# Editing a minibinder against a molybdenum cofactor biosynthesis protein

The target was a molybdenum cofactor biosynthesis protein from Chloroflexota, possibly a single domain of it: MKIMKNNKNLYYSIITSSDRCAAGDMHDKSGELIEKIMKSSKFSLHSRVILPDEFSLLENQLIEFFDDERISLILTTGGTGLSKRDVIPEVTEKLIERKIPGISEIMRIESYKNNKMSILSRSVSGVKNNTLIINLPGSPNAIQENLNILISSIEHAVEIIMDSHTGNHPQ

The starting design was a 72-residue minibinder: MSLEEELERLEERIERAWRELFGSKKGPEIVVDPEDPDDEDPEERQIRMYKRLLKRLEALAEEKRRREEEKQ

The two are predicted to dock like this:
């Protein structure tokens, strides 16, 4: 059973996958924007991590987050395009137990209204253990649009995942 | 050793491994929420996360050195 404090009782983490951000050559505007938007949600930030586009580093960090029972939501940004260095979808697919294709589909469809290249996104969303993961796009504008559309659905999805354990969490 | 001293030493080791792997002085960044009242120990959590990252970076650096020796 989770212990509730104050107004927030769910944790989330952010991973920015970007060689340039990790090297210090670019400021992580997208990760900061996610954190800012999520302040109005039911989630408290566990951590925000900037990593290069390296499969093994991304995989290890995701495993660490999935294994942390406090973390109910993982949001990634970057690494969903067609570059050989864009590996977040493949790392995510390797780790998740169940896919939620509708989340990624609606993000592509809604973003297409303003940017036709959104159909090239390889974003994945799914569940492992009791944790929801969503690959968000890399640009701040697309993040703002997608989170505005999704945040209520994300909160409900996490509540559904947690409700199978509410009050009866295995000891 | 204080948690601040331990963190500083971890950050130095991470920067060293990072430069060997990628050539950059700046490396990965981990930010934890210091203001969350539910966080039982944000400094200890950050240190734990950096220790795990360092272990992985050192393994990658060792693998890279091994592959380069095989090419010689």
């Amino acid at each position: 059973m989770k212990i509730m404090k104050n107004n927030k009782n769910l944790y989330y983490s952010i991973i920015t996958s970007s060689d340039r951000c990790a090297a210090g050559d670019m400021h992580d505007k997208s990760g900061e924007l996610i954190e800012k938007i999520m302040k109005s949600s039911k989630f408290s930030l566990h951590s925000r991590v900037i990593l290069p586009d390296e499969f093994s580093l991304l995989e290890n960090q995701l495993i660490e987050f999935f294994d942390d029972e406090r973390i109910s939501l993982i949001l990634t940004t970057g690494g969903t395009g067609l570059s050989k260095r864009d590996v977040i979808p493949e790392v995510t697919e390797k780790l998740i137990e169940r896919k939620i294709p509708g989340i990624s589909e609606i993000m592509r469809i809604e973003s297409y209204k303003n940017n036709k290249m959104s159909i090239l996104s390889r974003s994945v969303s799914g569940v492992k253990n009791n944790t929801l993961i969503i690959n968000l796009p890399g640009s701040p504008n697309a993040i703002q649009e997608n989170l505005n559309i999704l945040i209520s659905s994300i909160e409900h999805a996490v509540e559904i995942i947690m409700d199978s354990h509410t009050g009866n969490h295995p000891q | 050793m204080s948690l601040e001293e331990e963190l500083e030493r971890l950050e130095e080791r991470i920067e060293r491994a990072w430069r060997e792997l990628f050539g950059s002085k700046k490396g990965p960044e981990i930010v934890v929420d210091p203001e969350d009242p539910d966080d039982e120990d944000p400094e200890e959590r950050q240190i734990r996360m950096y220790k795990r990252l360092l272990k992985r970076l050192e393994a990658l650096a060792e693998e890279k050195r091994r592959r380069e020796e095989e090419k010689q």

All structures were modeled, so every effect on binding described here is a prediction, not a measurement.

The site centered on an exposed strand of the target, around Ser47 to Leu51, which paired with the binder's strand at Glu29 to Val31. On one side, the binder's helix 1 and the loop after it covered target Ala22, Ala23, Gly24, Pro52 and Glu54. On another, helix 2 lay against target His46 and the helix carrying Leu57, Glu64 and Phe65. The loop following the binder's strand reached toward target Tyr11 and Leu45. Each round was compared with the working design, meaning the best one found up to that point.

## Helix 2 and the end of the strand

Round 1 tested R56E+L57E, which was predicted to be damaging. Binder Arg56 and Leu57, both in helix 2, had rested against the target's Leu57, and with glutamates in their place the complex could not be modeled with confidence. Burying carboxylates against a leucine would cost hydration and offer little in return, a plausible reason for the loss, though the two edits could not be judged separately. The starting design remained the working design.

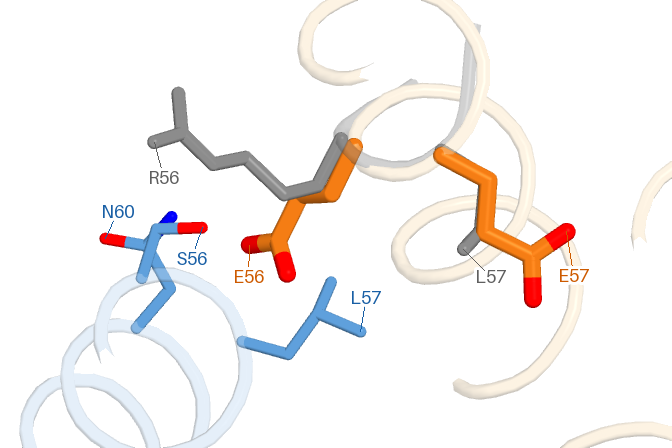
R56E+L57E is shown near target Ser56, Leu57 and Asn60, with old side chains in gray, new ones in orange and target residues in blue. These views use one predicted model apiece and draw its polar contacts as dashes; some don't hold up in repeat predictions, and the text doesn't count them.

In round 2, D33G raised predicted affinity sharply. Binder Asp33, just past the strand, had lain against target Leu45, whereas Gly33 formed a backbone-to-backbone hydrogen bond with target His46. Binder Val31 also gained contact with target Arg48, and binder Phe22 with target Leu57. Glycine can adopt backbone angles that other residues resist, so it probably let the strand pairing run further while removing a charge from beside a leucine. D33G was carried forward.

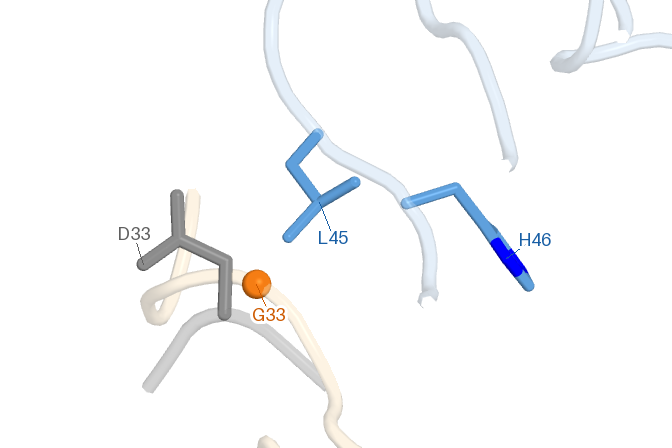
D33G is shown with target Leu45 and His46.

Round 3 introduced R45Y, and predicted affinity fell steeply. From helix 2, binder Arg45 had pressed against target His46 and hydrogen-bonded to its backbone, despite sitting near the like charge of target Arg70. The tyrosine variant yielded no reliable placement of the binder. A rigid ring may have been unable to follow the path of the flexible arginine, but there were no trustworthy contacts to confirm this. Arg45 was retained.

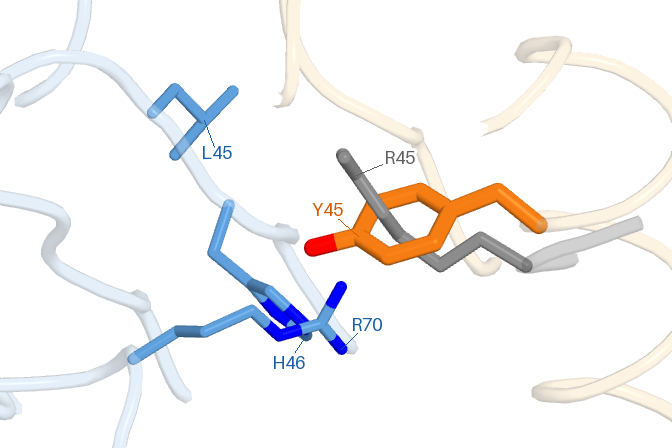
R45Y is shown with target Leu45, His46 and Arg70.

## Helix 1

W18Y, in round 4, was predicted to be advantageous. Binder Tyr18 lay against target Ala22 and Pro52, just as the tryptophan had. Nearby, binder Pro28 gained contact with target Leu51, while binder Phe22 drew away from target Pro52 and Leu57. Aromatic faces stack well on proline, and the smaller ring may have preserved that fit while letting the neighboring loop settle, although the contacts did not fully explain the gain. Tyr18 joined the working design.

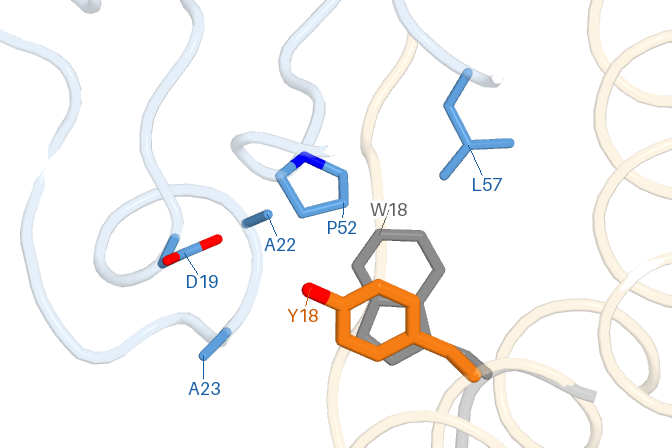
W18Y is shown with target Asp19, Ala22, Ala23, Pro52 and Leu57.

Round 5 combined Y18I+V32Q and was predicted to be severely damaging. Binder Ile18 held no consistent contact with the target, and binder Ser24 lost its hydrogen bond to the backbone of target Ala23. In the strand, Gln32 only grazed target His46 and Ser47, as the valine had. The changed contacts pointed toward position 18, where a short, branched side chain probably lacked the reach of either aromatic ring, but neither edit was tested alone. Both were dropped.

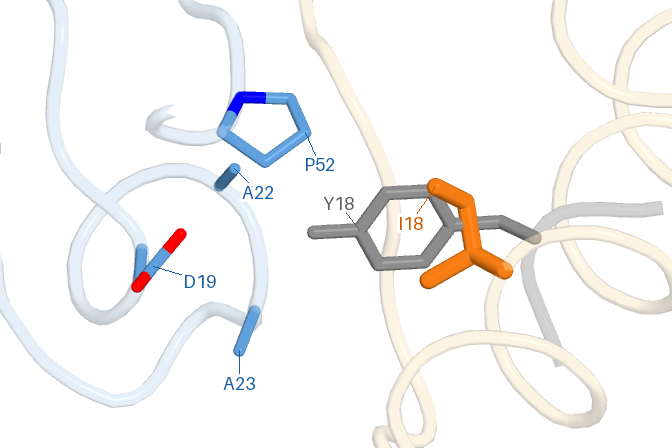
Y18I is shown with target Asp19, Ala22, Ala23 and Pro52.

## Along the strand and helix 2

In round 6, V31I+R56N was predicted to be tolerated, with no clear change. Binder Ile31 kept the backbone hydrogen bond with target Arg48 and added side-chain packing against it. Binder Arg56 by then rested on target Asn60, and Asn56 kept that contact while adding a hydrogen bond. Elsewhere, binder Phe22 regained target Pro52, and binder Pro37 met target Arg70, which was no longer close to binder Arg45. These additions brought no net advantage, so the working design stood.

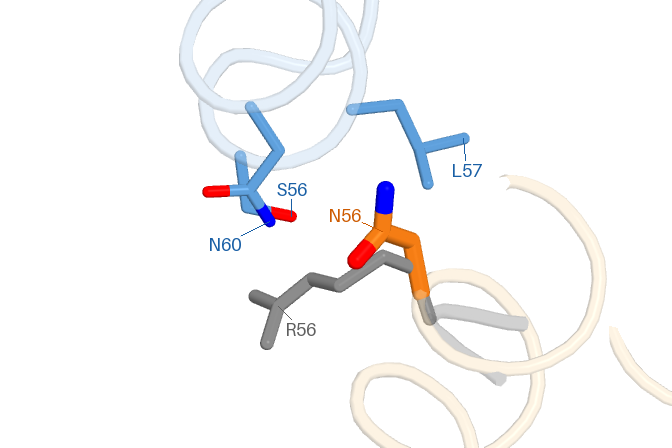
R56N is shown with target Ser56, Leu57 and Asn60.

R45N left predicted affinity essentially unchanged in round 7. Binder Asn45 hydrogen-bonded to target His46 without the arginine's packing, and it removed the positive charge near target Arg70, which binder Pro37 now touched. Lost packing and relieved repulsion may have offset each other. Set beside the tyrosine result, this suggested that the position could do without a charge if a suitable polar group still reached the histidine. The edit was not kept.

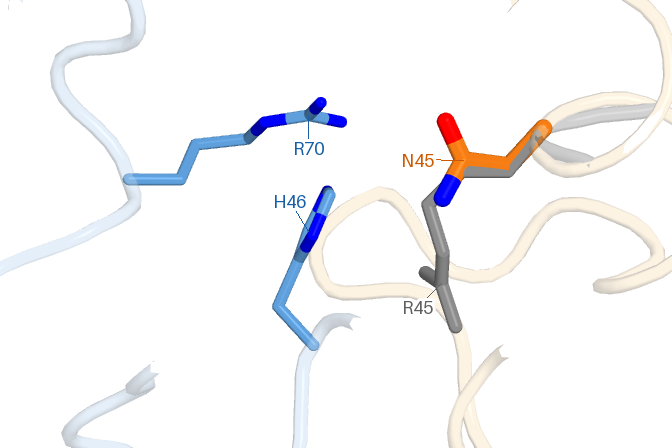
R45N is shown with target His46 and Arg70.

Round 8 took R56N alone, and it was predicted to be neutral. Binder Asn56 again touched target Asn60 and hydrogen-bonded to it, where arginine had only packed. An exposed hydrogen bond largely replaces bonds to water, which may be why it earned nothing. Arginine thus appeared dispensable here, though this did not show how glutamate alone would have fared. The working design kept Arg56.

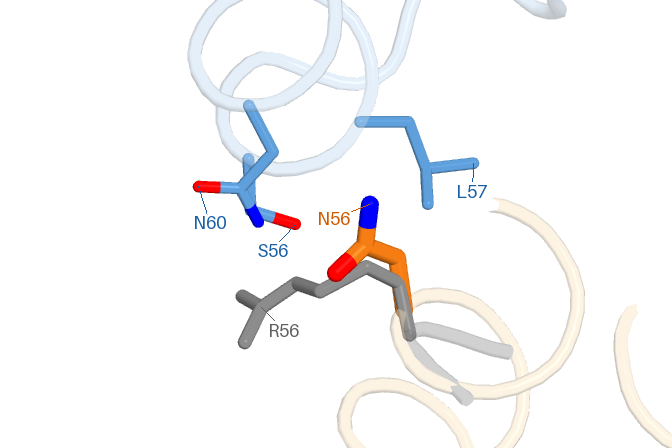
R56N is shown on its own with target Ser56, Leu57 and Asn60.

With E35D in round 9, predicted affinity held level. Binder Glu35, in the loop after the strand, had no stable partner on the target, and Asp35 merely brushed Tyr11. Binder Arg56 picked up a hydrogen bond to the backbone of target Asn60. Shortening a largely unengaged acidic side chain apparently mattered little, and Glu35 stayed.

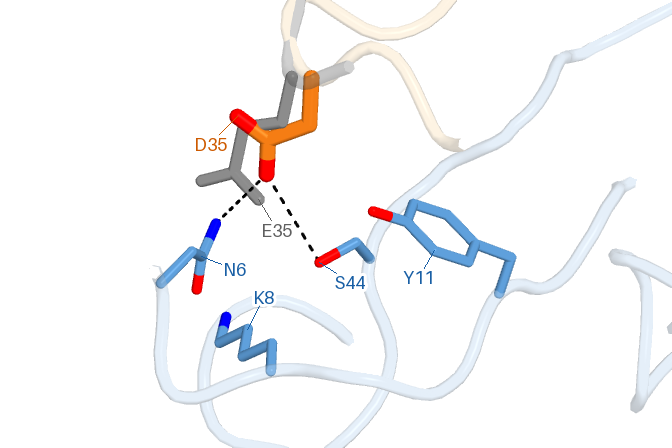
E35D is shown with target Asn6, Lys8, Tyr11 and Ser44.

Round 10 paired I30V+V31I, which was predicted to be tolerated without benefit. Binder Val30 sat against target Val49 as the isoleucine had, while Ile31 again added packing on target Arg48 to its backbone hydrogen bond. Both residue types are beta-branched and suit strands, so exchanging them probably left the pairing undisturbed. Neither edit was adopted.

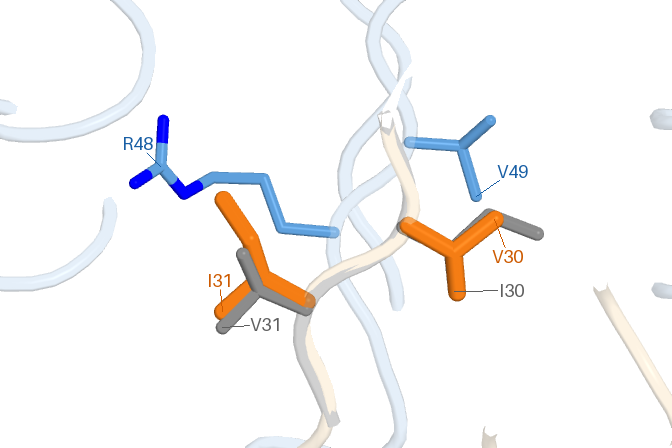
I30V+V31I is shown with target Arg48 and Val49.

Predicted affinity dropped heavily in round 11, with M49Y. Binder Met49 had reached from helix 2 to target Ser47 and Phe65. Tyr49 gave up both, instead touching and hydrogen-bonding to target His46, and the bond from binder Ser24 to the target's Ala23 backbone disappeared. Flexible, nonpolar methionine seemed to fit between the target's strand and helix in a way that a stiff ring could not, and the new hydrogen bond did not compensate. Met49 was retained.

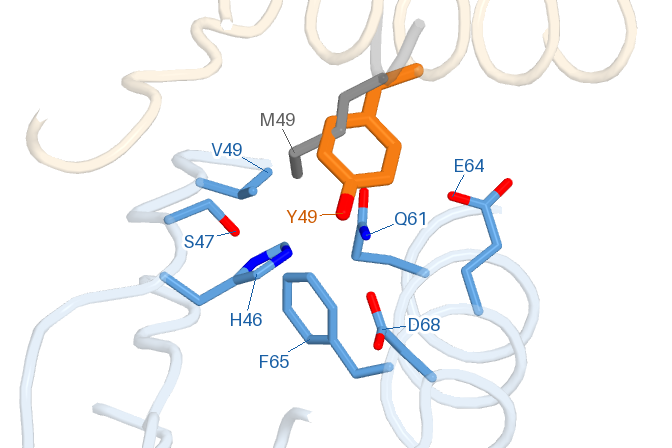
M49Y is shown with target His46, Ser47, Val49, Gln61, Glu64, Phe65 and Asp68.

Round 12 tried R45W, which was predicted to be damaging. Binder Trp45 made only glancing contact with target His46 and lost the arginine's hydrogen bond. Across the interface, binder Lys26 gained contact with target Ala23, while binder Ser24 lost its hydrogen bond to that residue. With arginine and asparagine accepted and both aromatics disfavored, the position seemed to need a non-aromatic polar partner for the histidine. Size alone did not explain the pattern, since tyrosine had fared worse than tryptophan. The edit was discarded.

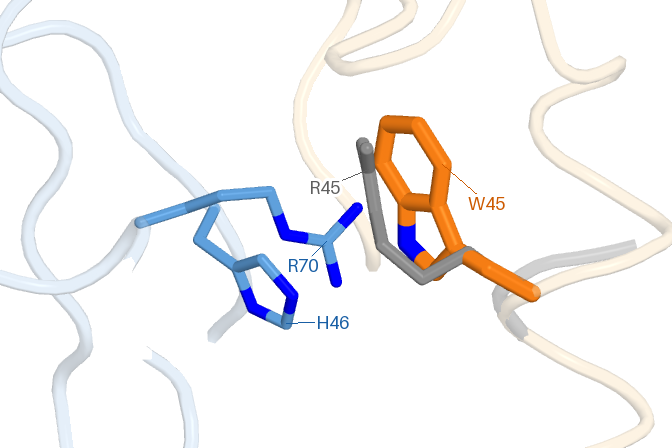
R45W is shown with target His46 and Arg70.

V32T, in round 13, made no appreciable difference to predicted affinity. Binder Thr32, like the valine, only skimmed target His46 and Ser47. Binder Pro37 gained contact with target Arg70, and binder Arg45 was no longer near that charge. Threonine preserves valine's branched shape, and its hydroxyl found no evident partner on the target. The working design was unchanged.

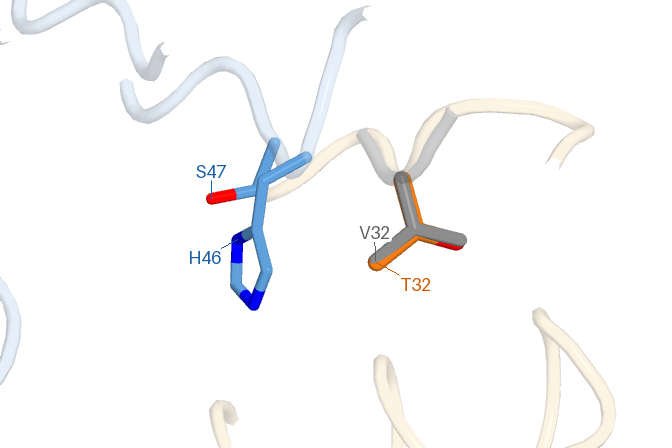
V32T is shown with target His46 and Ser47.

## The strand and its flanking loops

In round 14, P28I was predicted to be tolerated, with no net gain. Binder Pro28 had touched target Leu51, whereas Ile28 lay against Pro52 and formed a backbone hydrogen bond with Ala22, plausibly using the amide hydrogen that proline lacks. Binder Tyr18 also bonded to the target's Ala22 backbone, and binder Phe22 regained target Pro52. In exchange, binder Ser24 let go of target Ala23, and binder Lys26 of target Gly24. The loop appeared to have traded one arrangement for a comparable one, and Pro28 stayed.

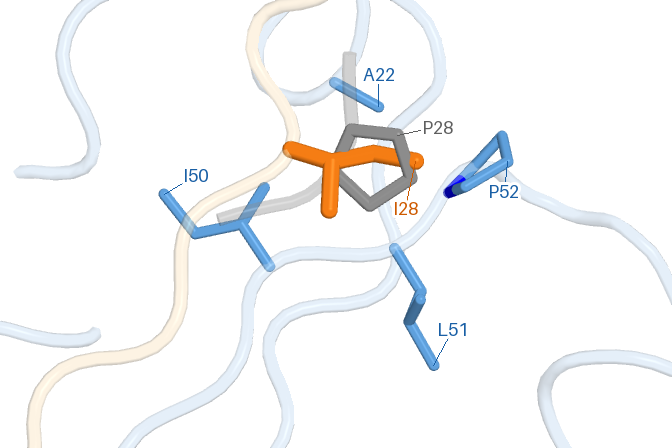
P28I is shown with target Ala22, Ile50, Leu51 and Pro52.

Round 15 brought V31I+P37I, and predicted affinity rose. Binder Ile31 once more added packing on target Arg48. Binder Pro37 had been at the fringe of target Asn9 and Tyr11, but Ile37 nestled against Tyr11, His46 and Arg70. Binder Glu35 gained hydrogen bonds to target Asn9 and Tyr11, and binder Arg45 was no longer close to target Arg70. Since V31I had appeared in two neutral pairs, P37I was the likelier contributor, perhaps by covering the rings and the arginine's aliphatic stem, though it was never isolated. Both edits were carried forward.

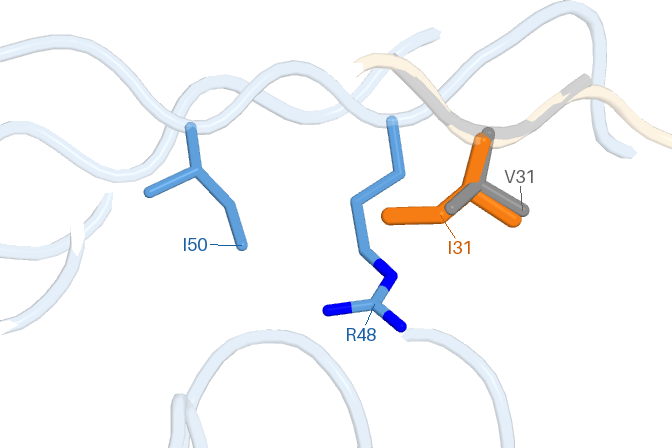
V31I is shown with target Arg48 and Ile50.

I31H+V32Q was predicted to be neutral in round 16. Binder His31 preserved both the backbone hydrogen bond and the packing with target Arg48. Binder Gln32 stayed marginal to target His46 and Ser47, and binder Arg45 lost its hydrogen bond to the His46 backbone. This stretch of strand seemed to depend more on its backbone than on its side chains. The tolerance of Gln32 here also strengthened the suspicion that Y18I had driven the loss in round 5. Neither edit was kept.

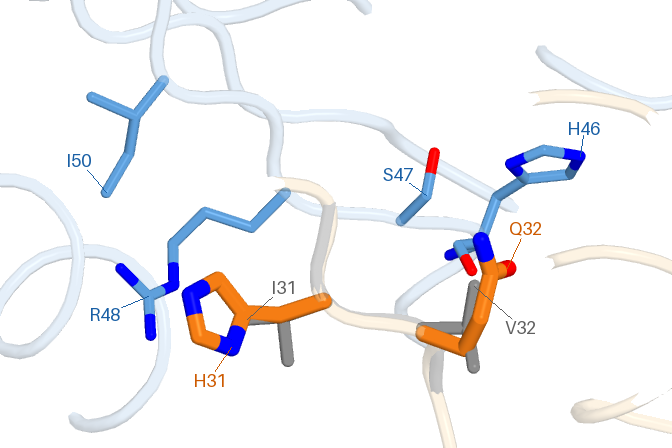
I31H+V32Q is shown with target His46, Ser47, Arg48 and Ile50.

Round 17 tested G27K+I37L, which lowered predicted affinity. Binder Gly27 had formed a backbone hydrogen bond with target Ala22, which Lys27 scarcely reached. Leu37 kept the isoleucine's contacts with target Tyr11, His46 and Arg70, although binder Glu35 lost its bond to target Asn9. A new salt bridge from binder Glu40 to target Arg70 did not make up the deficit, nor did contacts from binder Phe22 and Lys26 to target Leu57 and Ala23, respectively. The loop may have needed glycine's conformational freedom, but the leucine could also have contributed. Both edits were dropped.

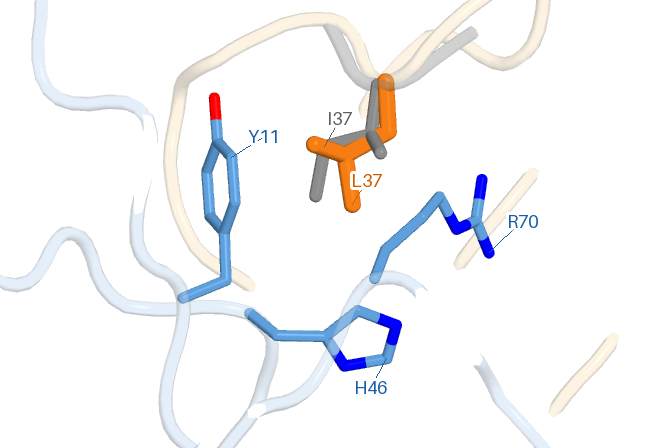
I37L is shown with target Tyr11, His46 and Arg70.

E29D, in round 18, was predicted to be tolerated, leaving affinity about the same. Binder Asp29 retained the glutamate's backbone hydrogen bond and packing with target Ile50. A bond made through the main chain would be largely indifferent to a slightly shorter side chain. Glu29 remained in the working design.

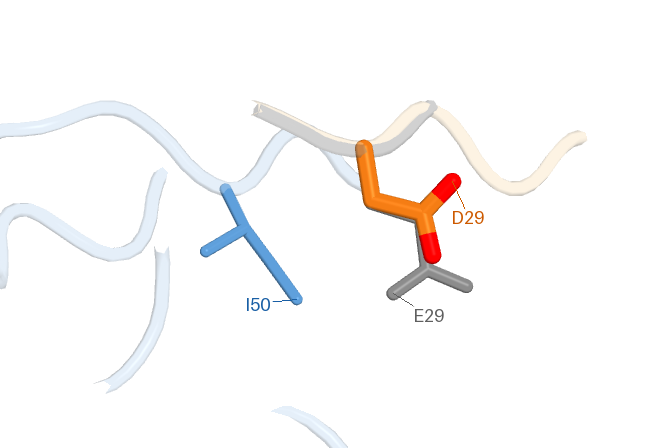
E29D is shown with target Ile50.

## The interface as a whole

The best design overall came from round 15 and carried W18Y+V31I+D33G+P37I. It had a confidently modeled interface and far higher predicted affinity than the start.

Its sequence was: MSLEEELERLEERIERAYRELFGSKKGPEIIVGPEDIDDEDPEERQIRMYKRLLKRLEALAEEKRRREEEKQ

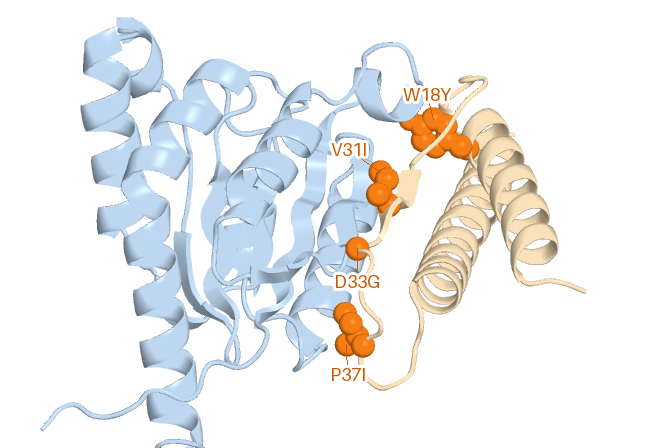
The whole final complex is shown with the target in pale blue, the binder in pale orange and the side chains that differ from the start as orange spheres.

The predictions favored a binder built on backbone pairing, with positions 29, 31 and 33 bonded to target Ile50, Arg48 and His46. Side chains from 29 to 32 accepted the substitutions tried, while glycine at 33 was strongly preferred to aspartate. At one end of the strand, the models favored an aromatic at binder position 18 over target Pro52, tyrosine ahead of tryptophan, and probably glycine at 27 against target Ala22. At the other end, they appeared to favor isoleucine at 37 against target Tyr11, His46 and Arg70, with binder Glu35 hydrogen-bonding nearby.

On helix 2, the predictions favored flexible, nonpolar methionine at 49 against target Ser47 and Phe65, and arginine or asparagine at 45 beside target His46. Binder Leu57 and Leu60 covered the target's Leu57, and binder Arg52 formed a salt bridge with target Glu64, though none was tested alone. The choices to avoid, by these predictions, were aromatics at 45, tyrosine at 49, paired glutamates at 56 and 57, and probably a short aliphatic residue at 18.